# Substitutions in a nanobody against the ADP-ribose pyrophosphatase YjhB

Target, the NUDIX-family enzyme YjhB from Roseobacteraceae: MAVSYPRIGALAVVLDGDSVLLVRRAAHKPDAGLWGFPGGHVEPGETVHAAAARELLEETCLCATPVETLTHLDLIRHDAEGTLLFHYLLVAVRCATPVGTLAACDDAAEAAWHPVDHVLRGALPLSRDVDTVLRRALER

Starting nanobody: EVQLVESGGGLVQPGRSLTLSCAASGFTDDSYIMGWYRQAPGKQRELVAAIVKQKKVAADSVKGRFTISRDNAKNSIYLQMNSLRPEDTALYYCAAIDGFLGWLYWGQGTQVTVSS

Predicted structure:
């Protein structure tokens, strides 16, 4: 029930012109209804780059090539009683040259390109640190 | 050296079937992602079907007509295309994402033409 060990997650950060690719989480998932980067667990034997590419395809039907690690985040959440609920090291990976036609797949309720200005302005209900990660991608 | 080689394309009449094959070589981890994309003239390349771990993903436009399968012993995937329509005419590409670098590889493509 309680988290025993930190887990590793990968996020796929895809930019196309002035837009960024985000997915909205399905109702039965953590962060339900919030927009965030495609992503999920790094599986045993998988690099963070490979996991980002895999999760991108699973959730959006797009393929893109991972090209660099942008940053990492510590996702640590406790309940009101102080019990650790989540502990993830999230690694954000910039993925370039998206190929395919965008469609929400697997666990995503919705997938869409959002104007970067819209995201940075806070016009969307965002998962934590989406704006921070996006700003790091834009500095590069 | 990683290679993806497609075969099985051709000219067929509407309503007929084709099977595409893609043989992969040079991968050290072939259990990841392999799939089929297609590109019709004047359109963007789109996902047709893929095998991601134990799950199959397919475009809505081909559900019920196309079936992807994989033979791990041969490092090959197949696309069974039934009830072909003129709208299925496209260059069909095998694609793979390796499990180490996450690199995206493409085959050269095989042409499928559906016409009377």
């Amino acid at each position: 029930m309680a988290v025993s060990y930190p887990r590793i997650g990968a996020l796929a950060v895809v930019l196309d012109g002035d837009s960024v690719l985000l997915v909205r989480r399905a109702a039965h998932k953590p962060d339900a209804g919030l927009w965030g980067f495609p992503g999920g667990h790094v599986e045993p034997g998988e690099t963070v780059h490979a996991a980002a590419a895999r999760e991108l395809l699973e959730e959006t039907c797009l393929c893109a090539t991972p090209v660099e690690t942008l940053t990492h985040l510590d996702l640590i959440r406790h309940d009101a009683e102080g019990t650790l609920l989540f502990h993830y090291l999230l690694v954000a990976v910039r993925c370039a040259t998206p190929v395919g036609t965008l469609a929400a797949c697997d666990d995503a309720a919705e997938a869409a390109w959002h104007p970067v200005d819209h995201v940075l302005r806070g016009a969307l209900p965002l998962s934590r640190d989406v704006d921070t990660v996006l700003r790091r991608a834009l500095e590069r | 050296e990683v290679q993806l080689v497609e075969s099985g394309g051709g000219l067929v009449q509407p309503g007929r079937s084709l099977t595409l094959s893609c043989a992969a070589s040079g991968f050290t981890d072939d259990s990841y992602i392999m799939g089929w994309y297609r590109q019709a003239p004047g359109k963007q390349r789109e996902l047709v079907a893929a095998i991601v771990k134990q799950k199959k993903v397919a475009a809505d436009s081909v559900k019920g007509r196309f079936t992807i399968s994989r033979d791990n012993a041969k490092n090959s995937i197949y696309l069974q295309m039934n009830s072909l329509r003129p709208e299925d005419t496209a260059l069909y590409y095998c694609a793979a994402i390796d499990g180490f670098l996450g690199w995206l590889y493409w085959g050269q493509g095989t042409q499928v033409t559906v016409s009377s």

The site centres on a target helix spanning His49 to Glu58. Around it lie target loop residues Glu43 to Thr47 and Cys61 to Cys63, strand residues Thr65 and Pro66, and further loop residues between Val99 and Asp106.

All structures and binding effects here are inferred by computation, not observed in experiments. Numbering is sequential along each chain, without an antibody scheme. Residues belong to the nanobody unless marked as the target's. Each candidate is built on and compared with the working design, the best so far.

## Isoleucine 97 to arginine, glycine 102 to alanine, leucine 104 to isoleucine

Problem: In CDR3, Ile97 rests on target Ala53 and Leu104 on target Cys63, while Gly102 grazes target His49, Ala50, Ala53 and Pro66. Should these substitutions be avoided?

Solution: Yes, predicted binding drops sharply. No reliable pose emerges, but charged arginine plausibly suits this small nonpolar patch poorly.

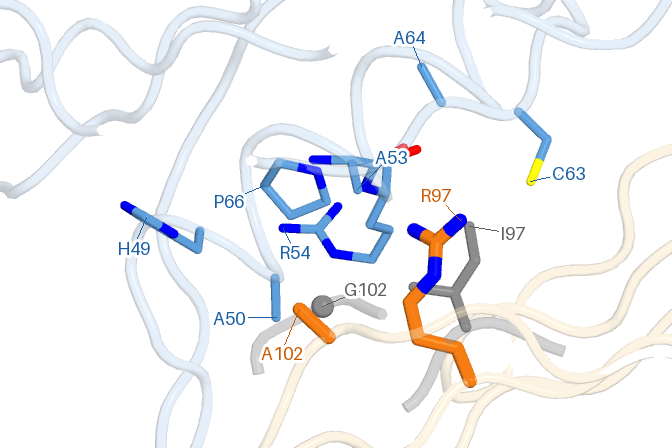
The Arg97 and Ala102 substitutions, with old side chains gray, new ones orange, and target residues, including His49 and Ala53, blue. Each close-up shows one of several predicted models, with close polar atoms joined by dashes; the text follows the consensus of the predictions, so the two can differ.

## Phenylalanine 100 to isoleucine, glycine 102 to tryptophan

Problem: Phe100 lies against target Thr47 and hydrogen-bonds to it through its own backbone; Gly102 skims the helix. Does this candidate lose predicted affinity?

Solution: Yes, modelled affinity is lost. Its placement is uncertain, though tryptophan may need more room than the helix allows.

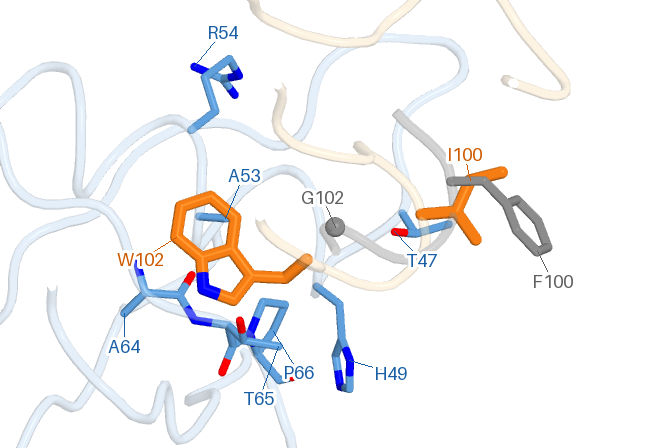
The Ile100 and Trp102 substitutions, laid onto the earlier pose, near target Thr47, His49 and Pro66.

## Lysine 55 to arginine, valine 57 to lysine

Problem: In CDR2, Lys55 forms a salt bridge with target Asp106, and Val57 brushes target Cys61 and Cys105. Is predicted affinity enhanced over the working design?

Solution: Yes, the prediction improves, and this becomes the working design. Arg55 bridges target Glu43 and Glu58, despite nearby target Arg54. Lys57 contacts target Glu58 and hydrogen-bonds to its backbone. Engaging these acidic residues probably outweighs Arg45's lost backbone bond with target Gly100.

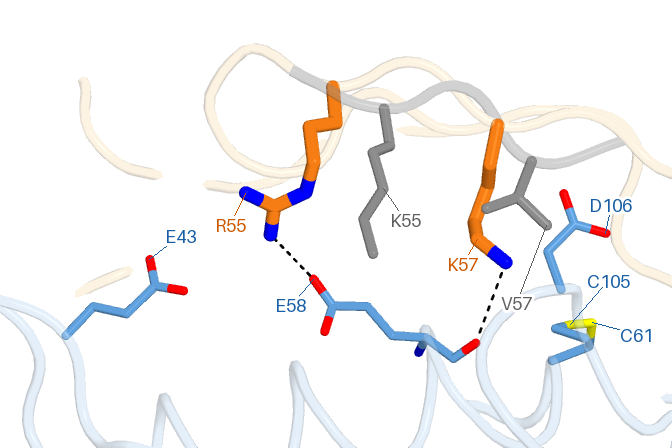
The Arg55 and Lys57 substitutions near target Glu43, Glu58 and Asp106.

## Glycine 99 to aspartate, phenylalanine 100 to leucine, leucine 104 to glutamine

Problem: Gly99 grazes target Thr47 and Ala50, Phe100 holds target Thr47, and Leu104 meets target Cys63. Estimate whether the substitutions improve, impair or maintain binding.

Solution: They are predicted to impair it severely, leaving no dependable pose. One possibility is that aspartate sits uncomfortably near target Glu46.

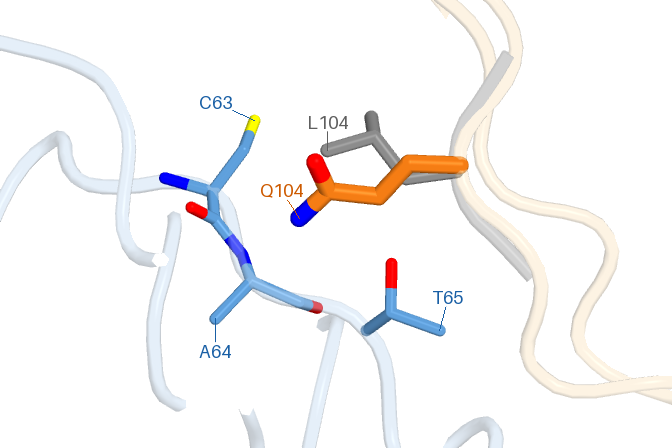
The Gln104 substitution, laid onto the earlier pose, near target Cys63 and Thr65.

## Lysine 53 to arginine, glycine 99 to arginine, glycine 102 to tyrosine

Problem: Lys53 forms a salt bridge with target Glu43, and both glycines lightly touch the helix's start. Is binding predicted to be better, or not?

Solution: Not. It is modelled as far worse. The contacts cannot be assigned, but bulky replacements for the glycines could crowd CDR3 off the target.

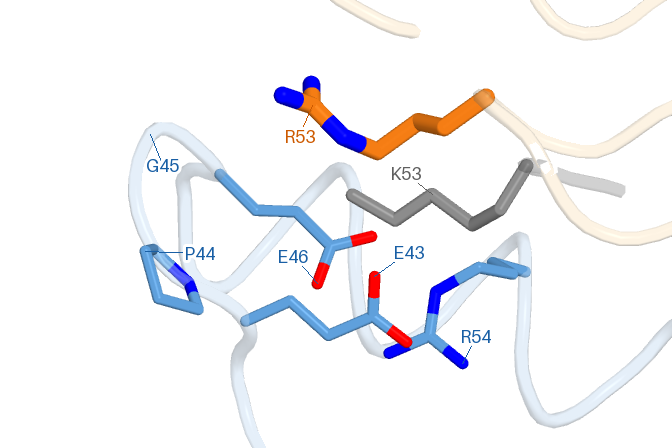
The Arg53 substitution near target Glu43, Pro44 and Arg54.

## Aspartate 30 to serine, lysine 53 to arginine, glycine 102 to serine

Problem: Asp30 in CDR1 makes no lasting contact, Lys53 pairs with target Glu43, and Gly102 grazes target His49. What do these substitutions do to affinity?

Solution: They reduce predicted affinity. Ser30 stays unengaged, and Arg53 keeps the salt bridge while bonding to the backbone of target Pro44. Ser102 presses on target His49, and the hydrogen bond to target Thr47 moves from Phe100 to Gly99, suggesting that even serine displaces the loop.

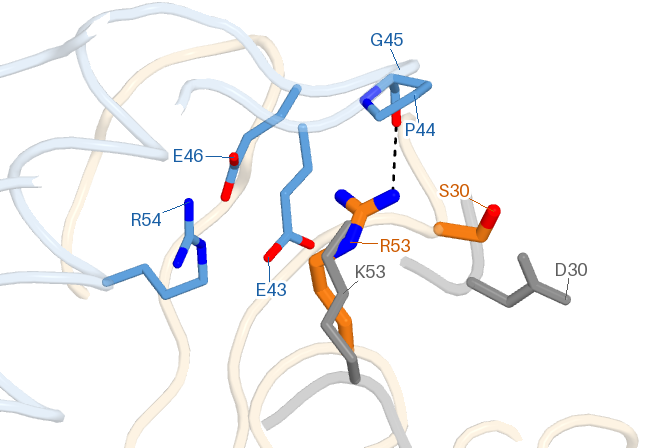
The Arg53 and Ser30 substitutions, with target Glu43 and Pro44.

## Isoleucine 97 to valine, leucine 101 to arginine, leucine 104 to glutamine

Problem: Ile97 meets target Ala53, Leu101 brushes target His49, Ala50 and Pro66, and Leu104 covers target Cys63. Should this combination be avoided?

Solution: Not necessarily; it is predicted to be neutral, though it is not kept. Val97 makes only glancing contact, Arg101 makes none that lasts, and Phe100 loses its hydrogen bond. Gln104 may compensate, retaining target Cys63 while bonding to target Thr65 and the backbone of target Thr97.

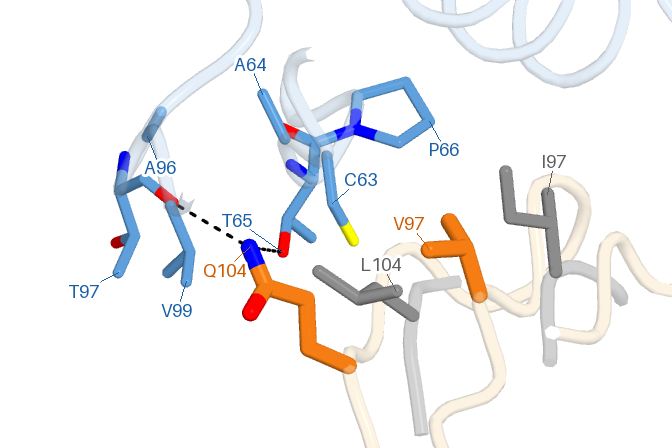
The Gln104 and Val97 substitutions near target Cys63, Thr65 and Thr97.

## Isoleucine 33 to tryptophan, lysine 57 to tyrosine, leucine 104 to valine

Problem: Ile33 leans on target Arg54, Lys57 holds target Glu58, and Leu104 meets target Cys63. Does this candidate lose predicted affinity?

Solution: Yes, the computed loss is large, with no trustworthy pose. Tryptophan may crowd the helix, and tyrosine removes a positive charge beside an acidic patch.

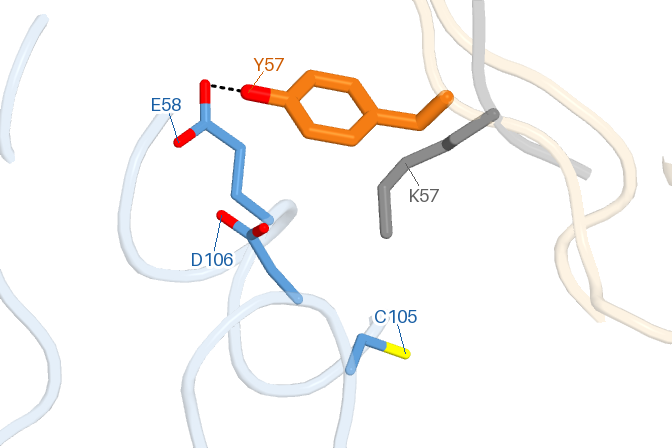
The Tyr57 substitution near target Glu58, Cys105 and Asp106.

## Valine 52 to tyrosine, phenylalanine 100 to tyrosine

Problem: Val52 touches target Arg54 and Glu58, and Phe100 lies on target Thr47. Does this candidate show enhanced predicted affinity?

Solution: Yes, it is enhanced in the model, and both substitutions carry forward. Tyr52 rests on target Arg54, Tyr100 preserves its predecessor's contacts, and Leu47 leaves target Leu57. These contacts do not explain the gain, though a ring may cover arginine better than valine does.

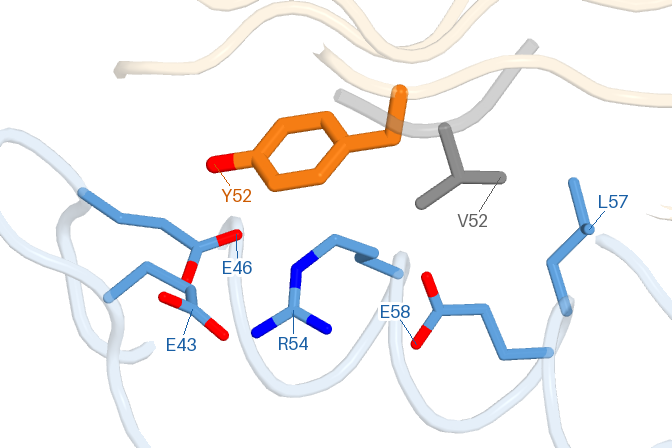
The Tyr52 substitution near target Glu43, Arg54 and Glu58.

## Tyrosine 52 to phenylalanine, lysine 53 to arginine, alanine 58 to tyrosine

Problem: Tyr52 contacts target Arg54, Lys53 now bonds to the backbone of target Pro44, and Ala58 has no stable partner. Estimate whether binding improves, declines or holds.

Solution: Predicted binding improves, giving a new working design. Phe52 touches target Glu43 and Arg54, Arg53 keeps the backbone bond, and Tyr58 remains unengaged. Ser31 gains a hydrogen bond to the backbone of target Gly45, so a closer fit to that loop may be responsible.

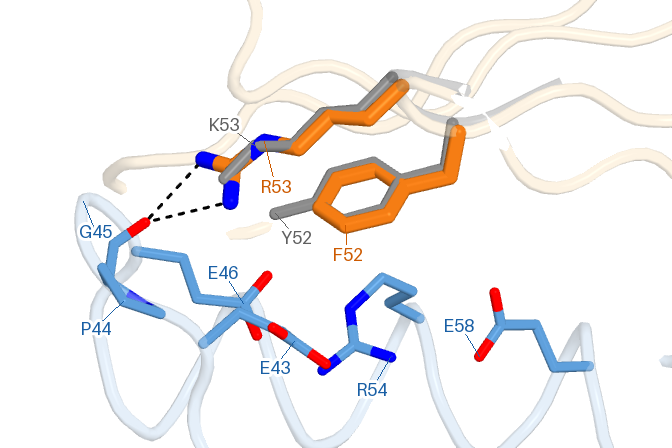
The Phe52 and Arg53 substitutions near target Glu43, Pro44 and Arg54.

## Serine 31 to threonine, isoleucine 33 to valine, tryptophan 103 to alanine

Problem: Ser31 bonds to target Gly45, Ile33 now meets target Leu57, and Trp103 grazes target Thr65. Is modelled binding better afterwards, or not?

Solution: Better, yes, by prediction, and all are kept. Thr31 rests on target Gly45 and Val33 on target Arg54, while Ala103 has no lasting contact. Ile97 now reaches target Leu57, perhaps because less bulk lets the surfaces settle together.

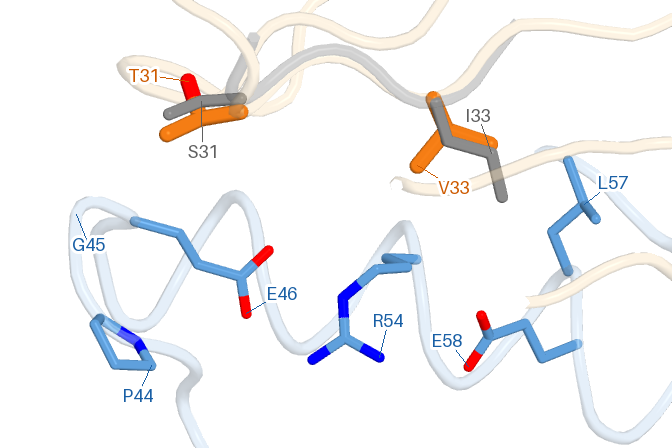
The Val33 and Thr31 substitutions near target Gly45, Arg54 and Leu57.

## Glycine 102 to isoleucine, leucine 104 to glycine

Problem: Gly102 skims the helix and target Pro66, while Leu104 covers target Cys63. What does this exchange do to affinity?

Solution: It greatly reduces predicted affinity. Ile102 contacts target His49, Pro66 and Val67, and the Gly104 backbone bonds to target Thr65. However, Ile97 leaves target Leu57 and the bonds to target Thr47 rearrange. The added contacts probably come at the expense of the loop's fit.

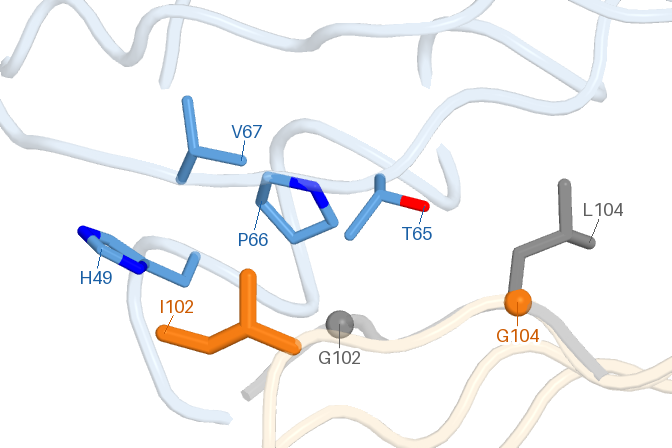
The Ile102 and Gly104 substitutions near target His49, Thr65 and Pro66, with the old binder laid onto the new pose.

## Alanine 50 to tryptophan, aspartate 98 to leucine

Problem: The nanobody's Ala50 just reaches target Leu57, and Asp98 brushes target Ala50. Should these substitutions be avoided?

Solution: Yes, predicted binding drops. Trp50 lies against target Leu57 and Glu58, while Leu98 adds little. Despite gains elsewhere, Lys57 loses its packing on target Glu58 and Tyr100 its hydrogen bond, suggesting that the large ring unsettles the interface.

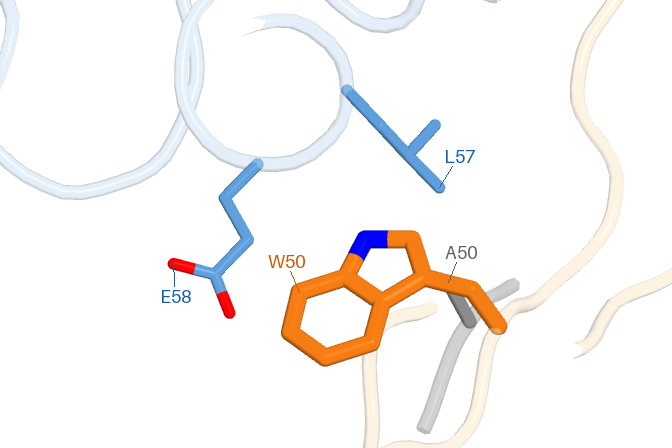
The Trp50 substitution near target Leu57 and Glu58.

## Arginine 55 to lysine, leucine 104 to glutamine

Problem: Arg55 bridges target Glu43 and Glu58, and Leu104 touches target Cys63. Does this candidate lose predicted affinity?

Solution: No, computed affinity is roughly preserved, and the working design stands. Lys55 keeps only the bridge to target Glu58. Gln104 again contacts target Cys63 and bonds to target Thr65 and Thr97, possibly offsetting that loss.

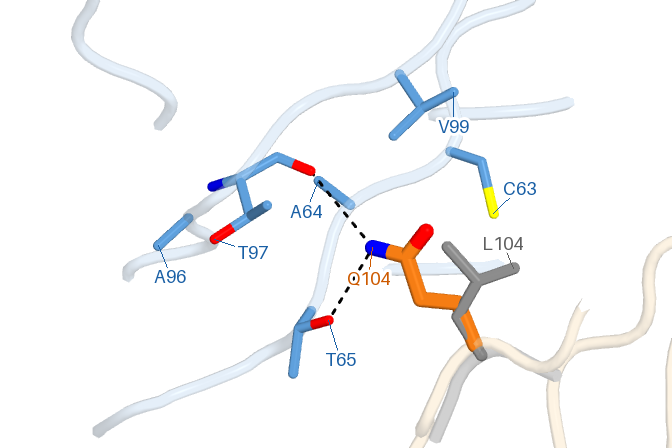
The Gln104 substitution near target Cys63, Thr65 and Thr97.

## Tyrosine 100 to asparagine, glycine 102 to serine

Problem: Tyr100 lies on and bonds to target Thr47, while Gly102 grazes target His49. Is predicted affinity enhanced?

Solution: No, it is diminished in the model. Ser102 hydrogen-bonds to target His49, but Asn100 scarcely reaches target Thr47, and Gly99's bonding there changes. Again, a side chain at 102 may shift the loop.

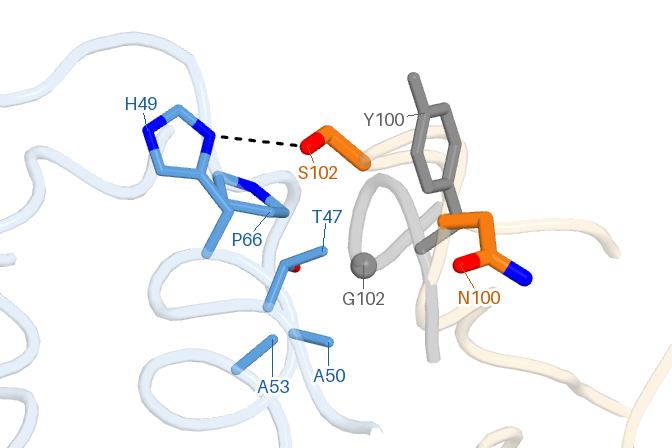
The Ser102 and Asn100 substitutions near target Thr47 and His49.

## Phenylalanine 52 to asparagine, glycine 102 to tryptophan

Problem: Phe52 covers target Glu43 and Arg54, and Gly102 skims the helix. Estimate whether these substitutions improve, impair or maintain binding.

Solution: They are expected to impair it greatly. No convincing pose results; lost ring packing and crowding at 102 could both contribute.

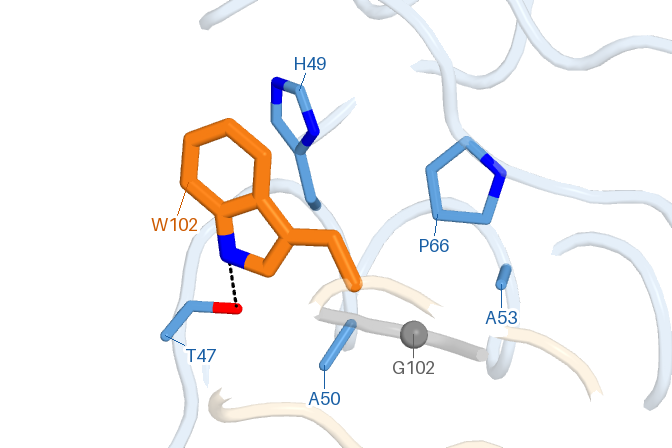
The Trp102 substitution near target His49, Ala53 and Pro66.

## Glycine 99 to proline, tyrosine 100 to serine

Problem: Both residues bond to target Thr47 through their backbones, and Tyr100 also rests against it. Is predicted binding better afterwards, or not?

Solution: Not better; the prediction is about unchanged, and the working design stays. The backbone bonds survive and Pro99 touches target Glu46, though Ile97 leaves target Leu57. Backbone placement may matter more here than the aromatic ring.

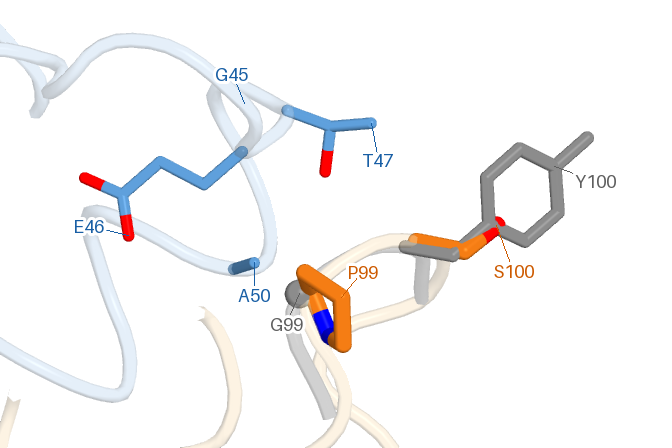
The Pro99 and Ser100 substitutions near target Glu46 and Thr47.

## Alanine 50 to glutamate, isoleucine 97 to leucine, glycine 102 to leucine

Problem: The nanobody's Ala50 brushes target Leu57, Ile97 sits on target Ala53 and Leu57, and Gly102 grazes the helix. What happens to affinity?

Solution: Predicted affinity falls steeply, and the pose is uncertain. Glutamate may be repelled by target Glu58, while Leu102 may crowd the helix.

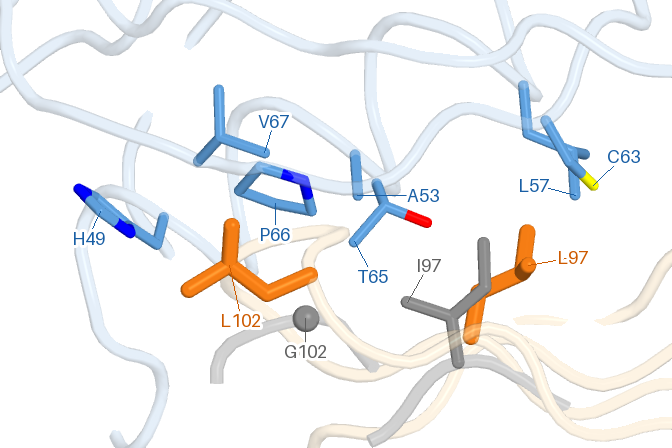
The Leu102 and Leu97 substitutions, laid onto the earlier pose, near target His49, Ala53 and Leu57.

## The resulting design and what the target favors

The best design is the candidate that introduces Thr31, Val33 and Ala103: EVQLVESGGGLVQPGRSLTLSCAASGFTDDTYVMGWYRQAPGKQRELVAAIFRQRKKYADSVKGRFTISRDNAKNSIYLQMNSLRPEDTALYYCAAIDGYLGALYWGQGTQVTVSS

It also inherits Phe52, Arg53, Arg55, Lys57, Tyr58 and Tyr100. It is predicted to bind far better than the starting nanobody, with a confidently modelled interface.

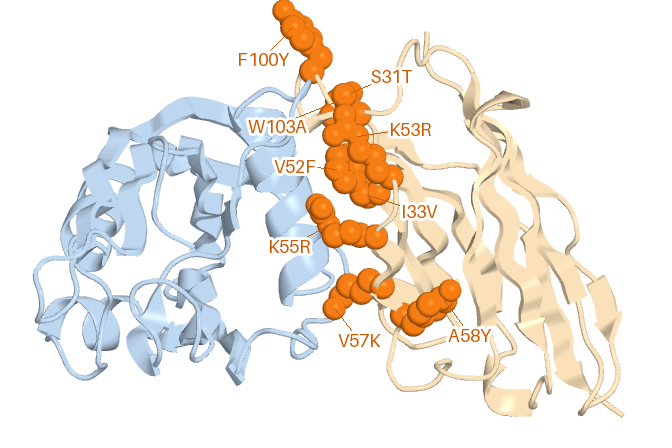
The whole final complex, with the target pale blue, the binder pale orange, and side chains that differ from the start as orange spheres.

Because substitutions always come in groups, preferences at single positions are inferences. In CDR2, the predictions favor long, positive side chains at 55 and 57 facing target Glu43 and Glu58, another at 53 reaching target Pro44, and an aromatic ring at 52 against target Arg54. In CDR1, they favor compact Thr31 and Val33.

In CDR3, they favor nonpolar Ile97 against target Ala53 and Leu57, backbone hydrogen bonds from 99 and 100 to target Thr47, and leucine or glutamine at 104 over target Cys63. The unchanged framework also contributes: Tyr37 and Leu47 meet target Cys61, Arg45 bonds to target Thr101, Lys63 pairs with target Asp106, and Trp106 rests on target Val99.

The predictions disfavor combinations that put tryptophan at 33 or 50, or a charge at 50, 97 or 99. Most consistently, they favor keeping glycine at 102: every candidate that replaces it fares worse, even when the new side chain adds contacts.